A histidine sits on a loop of the target, a 3-hydroxyacyl-ACP dehydratase from Flavobacteriaceae, in a site it shares with a helix-borne glutamate and several hydrophobic side chains. The binder is a nanobody, numbered sequentially rather than by an antibody scheme. Nothing here is measured: all structures and outcomes come from a structure prediction model.

Target: MKIPITNLADLKKLLPHREPMMMVDSLLDFSEGKATVGFTILKDNLFVANNEFSETGLIEHMAQAAALYTGYKNYADNLPAKEGFIASIKTVSIQHLPKVNAYLKTEVAIVYELMHLTTVKLSIFNGNFEIANAEMNLMLNVS

Starting binder: EVQLVESGGGLVQAGGSLRLSCVASGITLSDFSVAWYRQPPGNERDWVATILLGLPLYADSVKGRFTVSRDNAKNTLYLQMNSLEPEDTATYYCWDSGAGIWGQGTLVTVSS

Structure prediction before any mutation:
């Protein structure tokens, strides 16, 4: 698989999630400790009501962005995909709920690593505006 | 050792009901996201239901017929399946977001 990954079949190899419970649609960039994840909010999305993507949807999107980082890292290292990596959510801050057709770019950054615990920061941008962020703890097990 | 064990599957006639259980050991089921998926024979894995931050979510094909729930004292996720249809035939898997693991699955066969 070659970056950017925008093909749904390839994303399914990196994540356990399946339609319509997928809240990411591309891996735009990847480097050591960082990734950029894309997501367009469609009108029929599970978390859309009244033309607006919900707070719970944004949190799920960020969790899936973190999982996509981990899934691709394992793929690139010739390891099995690791599924379900969110051990806990440390913080969430949501400034704006985006509308249908918004194109989100979410930055994933490793903040801290110790043993099998990794802390990531997730920052969602709509255009030049950060609309939400979170810190999450991941369990990154090596098979 | 972290493990998820599904049970409660079996053969049932269309219109019948089953209750699936998924017991976690070695880890507490995640407070963030726990889910049921299913794999019909010869097909890819499908999403069935999730509890996300306490919010139950369902695939359209099971809404109104299936209920996902959890009992934290028993460290167990449940799937109550009512009005079963032959297309519900699949191996049902439990998934936990915190551990990144699946159980071995429990087979549900719905006869017409």
């Amino acid at each position: 698989m070659k970056i950017p990954i925008t093909n749904l079949a390839d994303l399914k190899k990196l994540l356990p999630h399946r339609e319509p419970m997928m809240m990411v649609d591309s891996l735009l960039d990847f480097s050591e400790g960082k990734a950029t994840v894309g997501f367009t909010i469609l009108k029929d999305n599970l978390f859309v009501a009244n033309n607006e993507f919900s707070e719970t949807g944004l949190i799920e999107h960020m969790a899936q962005a973190a999982a996509l980082y981990t899934g691709y890292k394992n793929y690139a290292d010739n390891l099995p995909a690791k599924e379900g990596f969110i051990a806990s959510i440390k913080t969430v801050s949501i400034q704006h709920l985006p509308k249908v057709n918004a194109y989100l770019k979410t930055e994933v950054a490793i903040v801290y690593e110790l043993m099998h615990l990794t802390t990531v920061k997730l920052s969602i941008f709509n255009g030049n505006f950060e609309i939400a962020n979170a810190e999450m703890n991941l369990m990154l097990n090596v098979s | 050792e972290v493990q998820l064990v599904e049970s409660g599957g079996g053969l049932v006639q269309a219109g019948g009901s089953l209750r699936l259980s998924c017991v976690a050991s070695g880890i507490t089921l995640s407070d963030f996201s726990v889910a049921w998926y299913r794999q019909p024979p010869g097909n890819e894995r499908d999403w069935v239901a999730t509890i996300l931050l306490g919010l139950p979510l369902y695939a359209d094909s099971v809404k109104g017929r299936f209920t996902v729930s959890r009992d934290n004292a028993k460290n167990t996720l449940y799937l109550q399946m009512n009005s079963l249809e032959p297309e519900d035939t699949a191996t049902y898997y439990c998934w936990d977001s915190g551990a990144g693991i699946w159980g071995q699955g429990t087979l549900v066969t719905v006869s017409s």

Each mutant is built on and compared with the reference, meaning the best design so far, initially the starting binder.

## Mutant 1

Gain, loss or no change from p.Leu52Ile?

Result: No change is predicted. In CDR2, isoleucine rests against target Phe47, Thr56 and Glu60 just as leucine does, suggesting that either branching pattern fits. The reference stays.

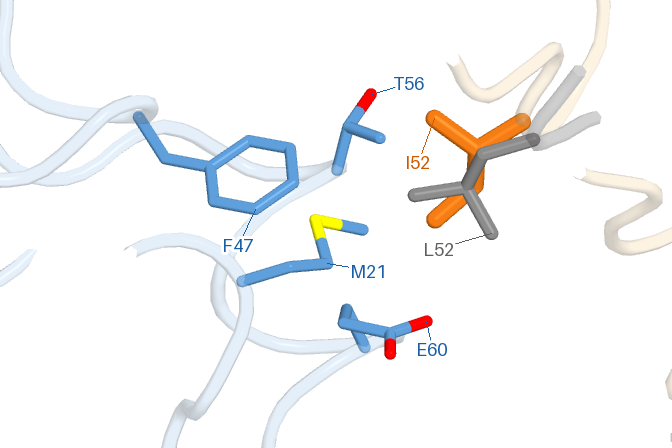
The p.Leu52Ile site, with the old side chain gray, the new one orange, and target Met21, Phe47, Thr56 and Glu60 blue. In every panel, a dashed line is a polar contact in that particular model; the text goes by what most predictions agree on, which may be fewer bonds.

## Mutant 2

If we introduce p.Phe32Gln + p.Ser97Arg + p.Ile101Val, should we expect improvement?

Result: No, expect a steep decline. In the reference, CDR1 Phe32 lies against target Ile59, Ala63, Ile86 and Ile89. In CDR3, Ser97 shares a backbone hydrogen bond with target Ile86, and Ile101 grazes target Glu83. The mutant cannot be placed reliably and is dropped. Losing an aromatic ring from a hydrophobic patch may contribute, but no mutation is isolated.

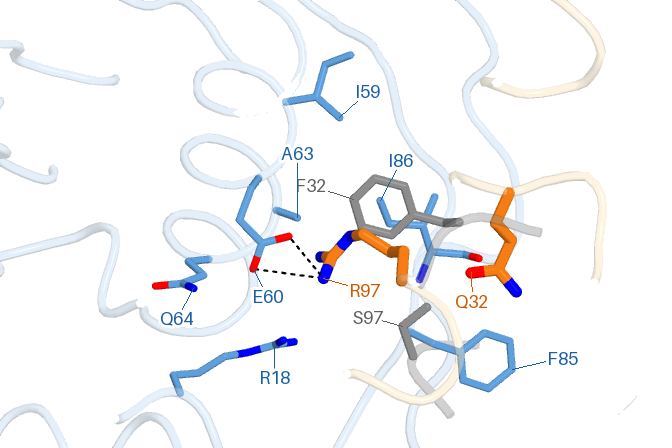
Mutations p.Phe32Gln + p.Ser97Arg, with target residues including Ile59, Glu60, Ala63 and Ile86.

## Mutant 3

Does p.Gly98Ala + p.Ala99Leu + p.Ile101Asn make a better or a worse binder?

Result: Neither; predicted binding stays comparable. These CDR3 positions start with little target contact. Ala98 and Leu99 now form backbone hydrogen bonds with target Ile86 and Gly84, respectively, while position 101 still skims target Glu83. The added bonds bring no evident benefit, and the reference stands.

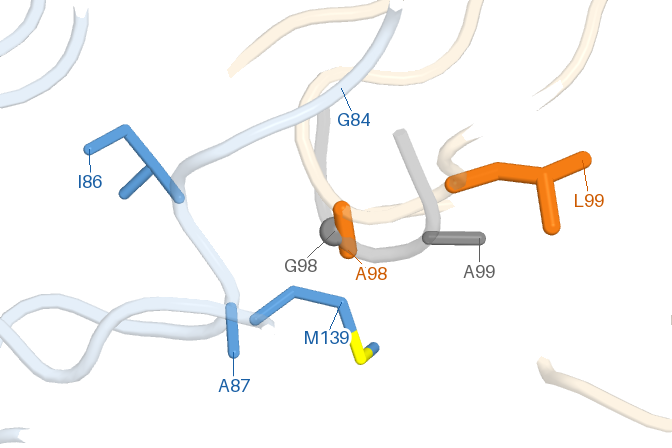
Mutations p.Gly98Ala + p.Ala99Leu, beside target Gly84, Ile86, Ala87 and Met139.

## Mutant 4

Would the p.Leu52Phe + p.Ser97Glu + p.Ala99Ser mutant bind less well than the reference?

Result: Yes, it is predicted to bind far less well. Binder Leu52 normally meets target Phe47, Thr56 and Glu60, Ser97 bonds to the target backbone, and Ala99 has no lasting contact. A ring at position 52 might be too bulky, but with three changes and no dependable pose, the cause stays open. The set is discarded.

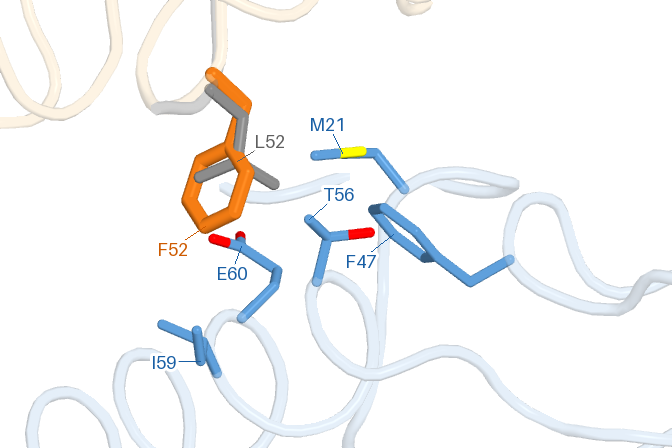
Mutation p.Leu52Phe, among target Met21, Phe47, Thr56, Ile59 and Glu60.

## Mutant 5

What is the expected binding outcome of p.Leu52Ile + p.Pro56Thr + p.Leu57Phe?

Result: Likely improved relative to the reference. Within CDR2, Ile52 keeps leucine's partners, position 56 still has no stable contact, and Phe57 takes over the packing against target Met21 and Phe47. Elsewhere, binder Phe32 gains contact with target Glu60, and binder Leu55 with target Thr56.

Since p.Leu52Ile alone is neutral, the larger aromatic surface at position 57 is a plausible contributor, though it is not tested separately. All three mutations enter the reference.

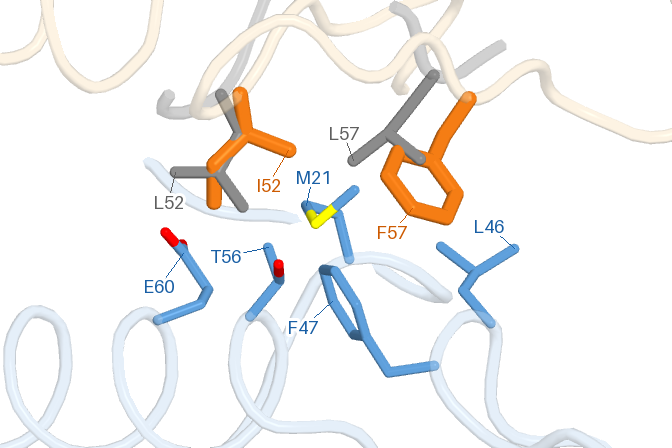
Mutations p.Leu52Ile + p.Leu57Phe, with target Met21, Leu46, Phe47, Thr56 and Glu60.

## Mutant 6

Gain, loss or no change from p.Phe32His + p.Gly98Ala + p.Gly100Ala?

Result: A large predicted loss. His32 hydrogen-bonds to target Glu60 and still meets Ala63 and Ile89, but loses phenylalanine's contact with Ile59. Binder Ala98 keeps the backbone bond to target Ile86 and adds contact with Ala87, while binder Ala100 settles against target Phe85. Reduced hydrophobic packing or the loss of two flexible glycines may outweigh these additions. None is kept.

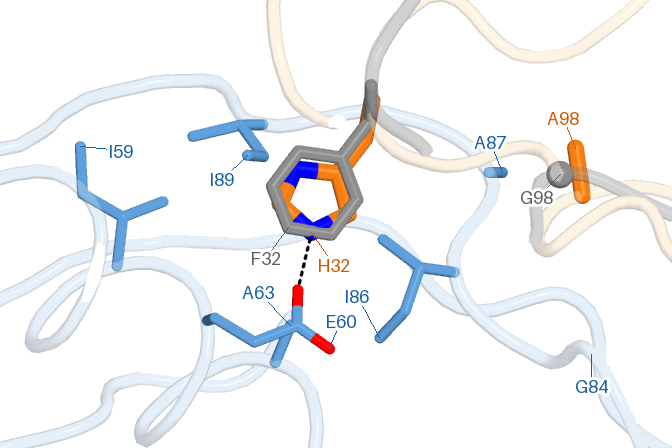
Mutations p.Phe32His + p.Gly98Ala, with target residues including Ile59, Glu60, Ile86 and Ala87.

## Mutant 7

If we introduce p.Phe32Tyr, should we expect improvement?

Result: No, expect no meaningful change. Tyrosine preserves the ring's contacts with target Ile59, Glu60, Ala63 and Ile89, adds Ile86, and hydrogen-bonds to both the side chain and backbone of Glu60. Those bonds may only repay the cost of stripping water from the hydroxyl. The reference retains Phe32.

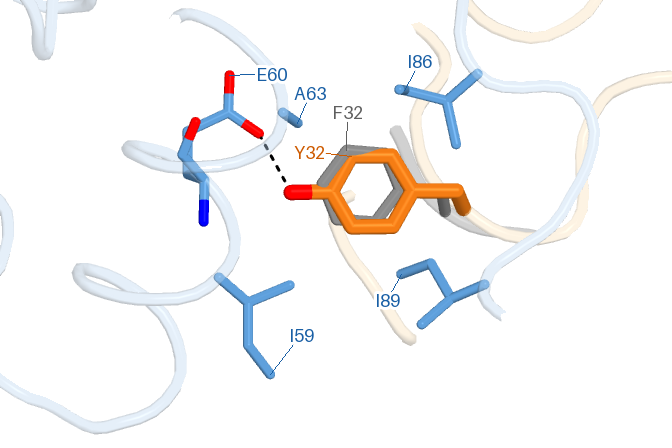
Mutation p.Phe32Tyr, amid target Ile59, Glu60, Ala63, Ile86 and Ile89.

## Mutant 8

Does p.Ser97Glu make a better or a worse binder?

Result: A better binder, by prediction. In the current reference, Ser97 only brushes target Phe85. The longer glutamate reaches the loop histidine, target His17, lying against it and forming a hydrogen bond. This pairing apparently outweighs having the negative charge of target Glu60 nearby.

Glu97 joins the reference. Its presence in mutant 4 suggests that the loss there arises from the accompanying mutations or the different background.

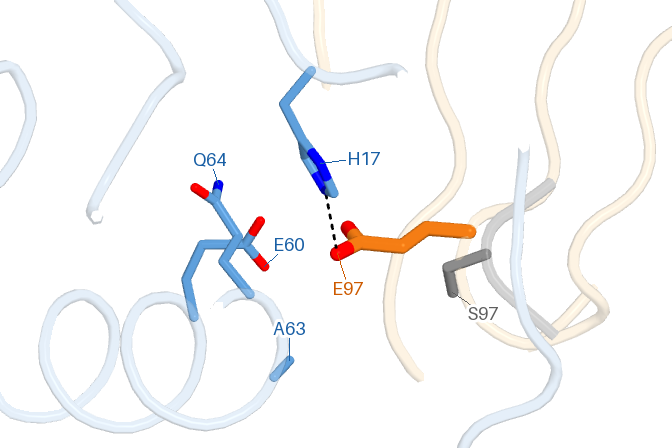
Mutation p.Ser97Glu, with target His17, Glu60, Ala63 and Gln64.

## Mutant 9

Would the p.Ile52Val mutant bind less well than the reference?

Result: Yes, less well in the model. One carbon shorter, valine still touches target Phe47 and Thr56 but no longer reaches Glu60. Although binder Phe57 picks up contact with target Met21, the space at position 52 seems underfilled. Ile52 stays.

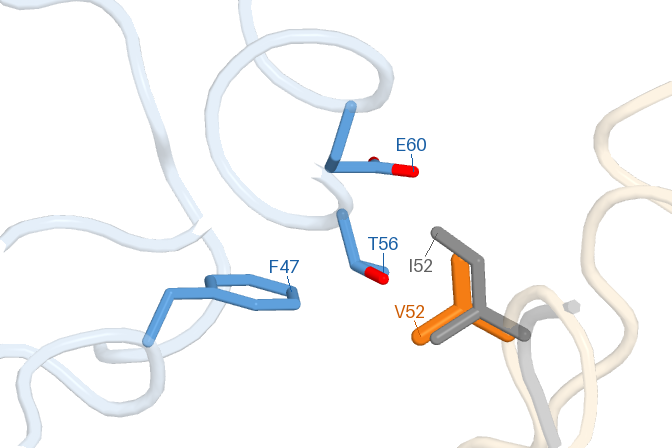
Mutation p.Ile52Val, beside target Phe47, Thr56 and Glu60.

## Mutant 10

What binding outcome is expected from p.Thr50Val?

Result: Likely much impaired relative to the reference. Both side chains at this CDR2 position contact target Met21, while binder Leu55 loses its contact with target Thr56. Valine swaps a hydroxyl for a methyl, so the hydroxyl may help set the loop's shape, but the contacts do not explain so large a loss. Thr50 stays.

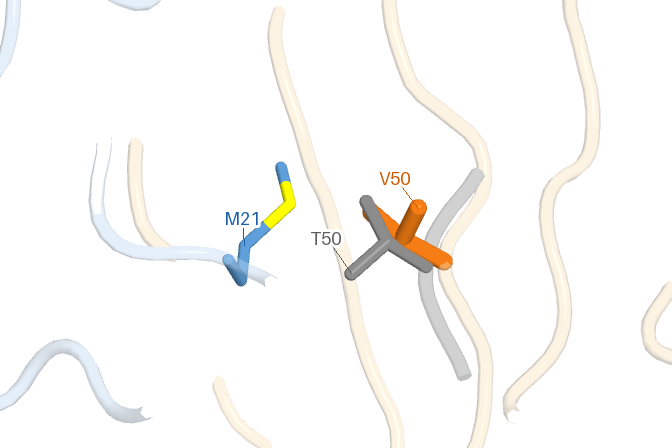
Mutation p.Thr50Val, next to target Met21.

## Mutant 11

Gain, loss or no change from p.Leu53His?

Result: A large computed loss. Histidine, like leucine at this CDR2 position, meets target Ile59, but binder Leu55 again parts from target Thr56. A flat, polar ring is probably a poorer partner for the hydrocarbon side chain on that helix. Leu53 is retained.

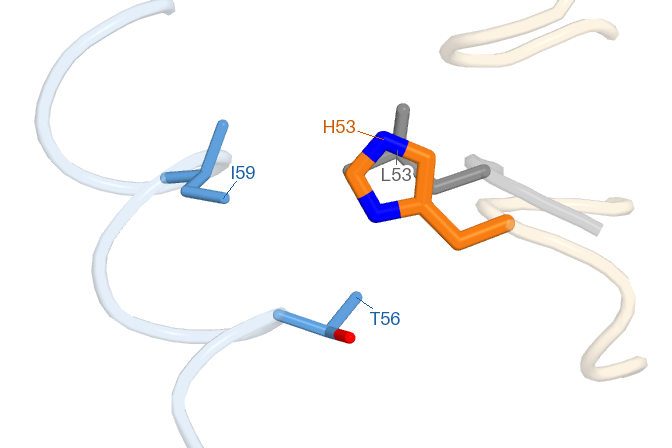
Mutation p.Leu53His, near target Thr56 and Ile59.

## Mutant 12

If we introduce p.Glu97Lys, should we expect improvement?

Result: No, expect a sharp decline. Lysine still hydrogen-bonds to target His17, forms a salt bridge with Glu60 and touches Ala63. However, packing against His17 disappears, and binder Leu55 and Phe57 lose target Thr56 and Leu46, respectively. Accommodating lysine may shift CDR2, costing more than the charge pair returns. Glu97 remains.

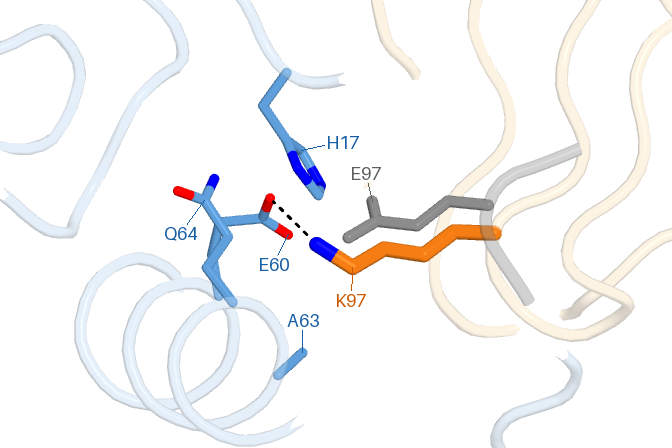
Mutation p.Glu97Lys, with target His17, Glu60, Ala63 and Gln64.

## Mutant 13

Does p.Ile52Pro + p.Leu53Phe + p.Gly98Ala make a better or a worse binder?

Result: A far worse binder is predicted. In the reference, Ile52 and Leu53 together cover target Phe47, Thr56, Ile59 and Glu60, while Gly98 makes only glancing contact. The mutant has no trustworthy pose and is set aside. Proline's rigid backbone or phenylalanine's bulk could disturb CDR2, though neither is tested alone.

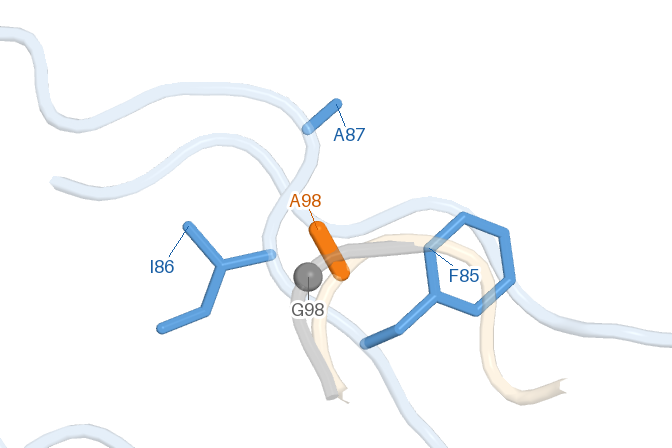
Mutation p.Gly98Ala, beside target Phe85, Ile86 and Ala87.

## Mutant 14

Would the p.Tyr58Glu mutant bind less well than the reference?

Result: No, it is expected to bind about as well. Tyr58 in CDR2 hardly reaches target Leu46, and glutamate finds no consistent partner, suggesting a peripheral position. Binder Arg45 gains packing against target Pro16, but the reference is unchanged.

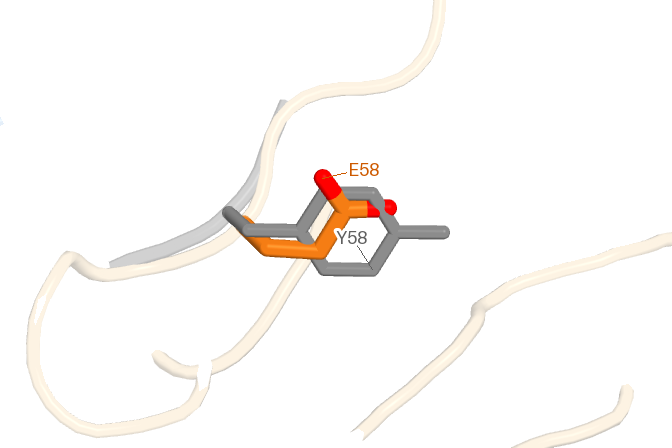
Mutation p.Tyr58Glu, with no target residue close enough to draw.

## Mutant 15

What is the expected binding outcome of p.Thr50Leu + p.Ile52Gly + p.Phe57Ile?

Result: Likely severely impaired. The replaced residues together contact target Met21, Leu46, Phe47, Thr56 and Glu60. Enlarging one side chain, removing another and shrinking the third plausibly spoils that fit, although the new pose is too uncertain to interpret. The reference stands.

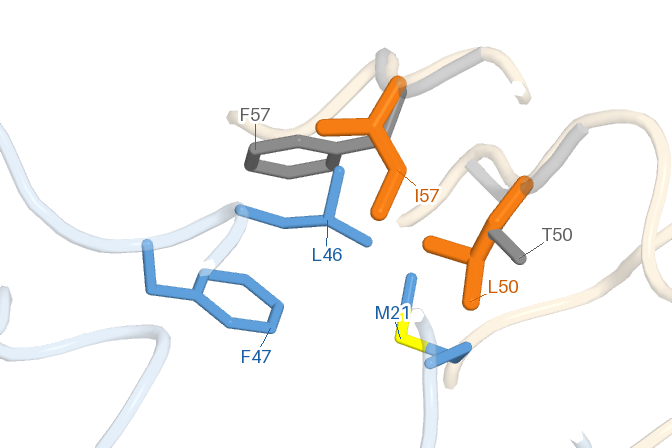
Mutations p.Thr50Leu + p.Phe57Ile, laid onto the earlier design's pose, with target Met21, Leu46 and Phe47.

## Mutant 16

Gain, loss or no change from p.Thr50Asn + p.Ile52Val + p.Gly100Asp?

Result: A predicted loss. Asn50 maintains contact with target Met21, but Val52 keeps only target Thr56, losing Phe47 and Glu60. Where glycine scarcely touches, Asp100 forms a salt bridge with target Lys82, hydrogen-bonds to Lys82 and Gly84, and presses against the like-charged Glu83. Thinner packing at position 52 echoes mutant 9, though the three effects cannot be separated. None is carried forward.

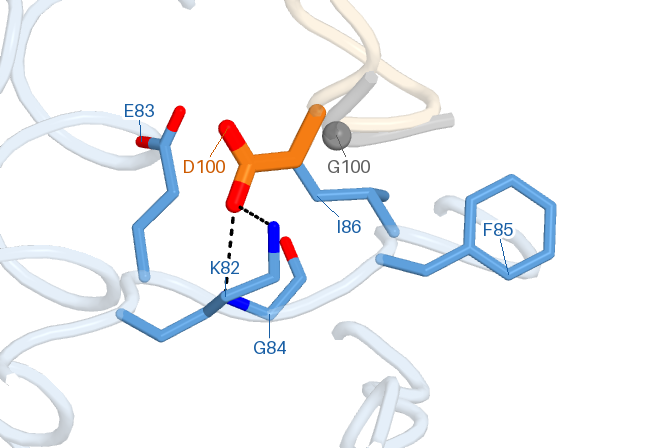
Mutation p.Gly100Asp, alongside target Lys82 through Ile86.

## The final design

The best design is mutant 8, carrying p.Leu52Ile + p.Pro56Thr + p.Leu57Phe + p.Ser97Glu. It is predicted to bind far better than the starting nanobody, with a confidently modelled interface.

Final binder: EVQLVESGGGLVQAGGSLRLSCVASGITLSDFSVAWYRQPPGNERDWVATIILGLTFYADSVKGRFTVSRDNAKNTLYLQMNSLEPEDTATYYCWDEGAGIWGQGTLVTVSS

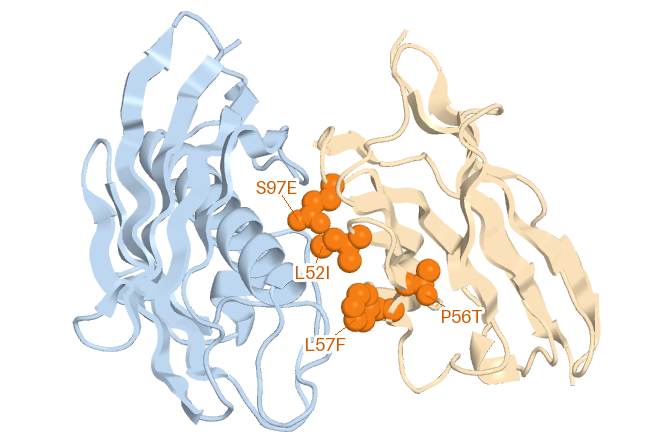
The final complex, with the target pale blue, the binder pale orange, and side chains that differ from the start as orange spheres.

## What this target wants

The predictions favor phenylalanine or tyrosine at binder position 32, against target Ile59, Ala63 and Ile89, and glutamate at 97, against target His17. In CDR2 they favor threonine at 50 on target Met21, an isoleucine-sized aliphatic residue at 52 spanning target Phe47, Thr56 and Glu60, and leucine at 53 on target Ile59. Binder Phe57, favored as part of a combination, covers target Leu46 and Phe47.

The framework, never mutated here, completes the modelled interface: binder Tyr37 meets target Arg18, Glu44 pairs with target Lys12, Arg45 bonds to target Pro16, Trp47 covers target Pro20, Met21 and Leu46, and Trp102 meets target Glu83. CDR3 Trp95 rests on target Pro16 and His17.

The predictions disfavor valine at 50, shortening residue 52, histidine at 53 and lysine at 97, and several large losses coincide with binder Leu55 leaving target Thr56. They favor preserving this packing over trading it for an extra hydrogen bond or salt bridge.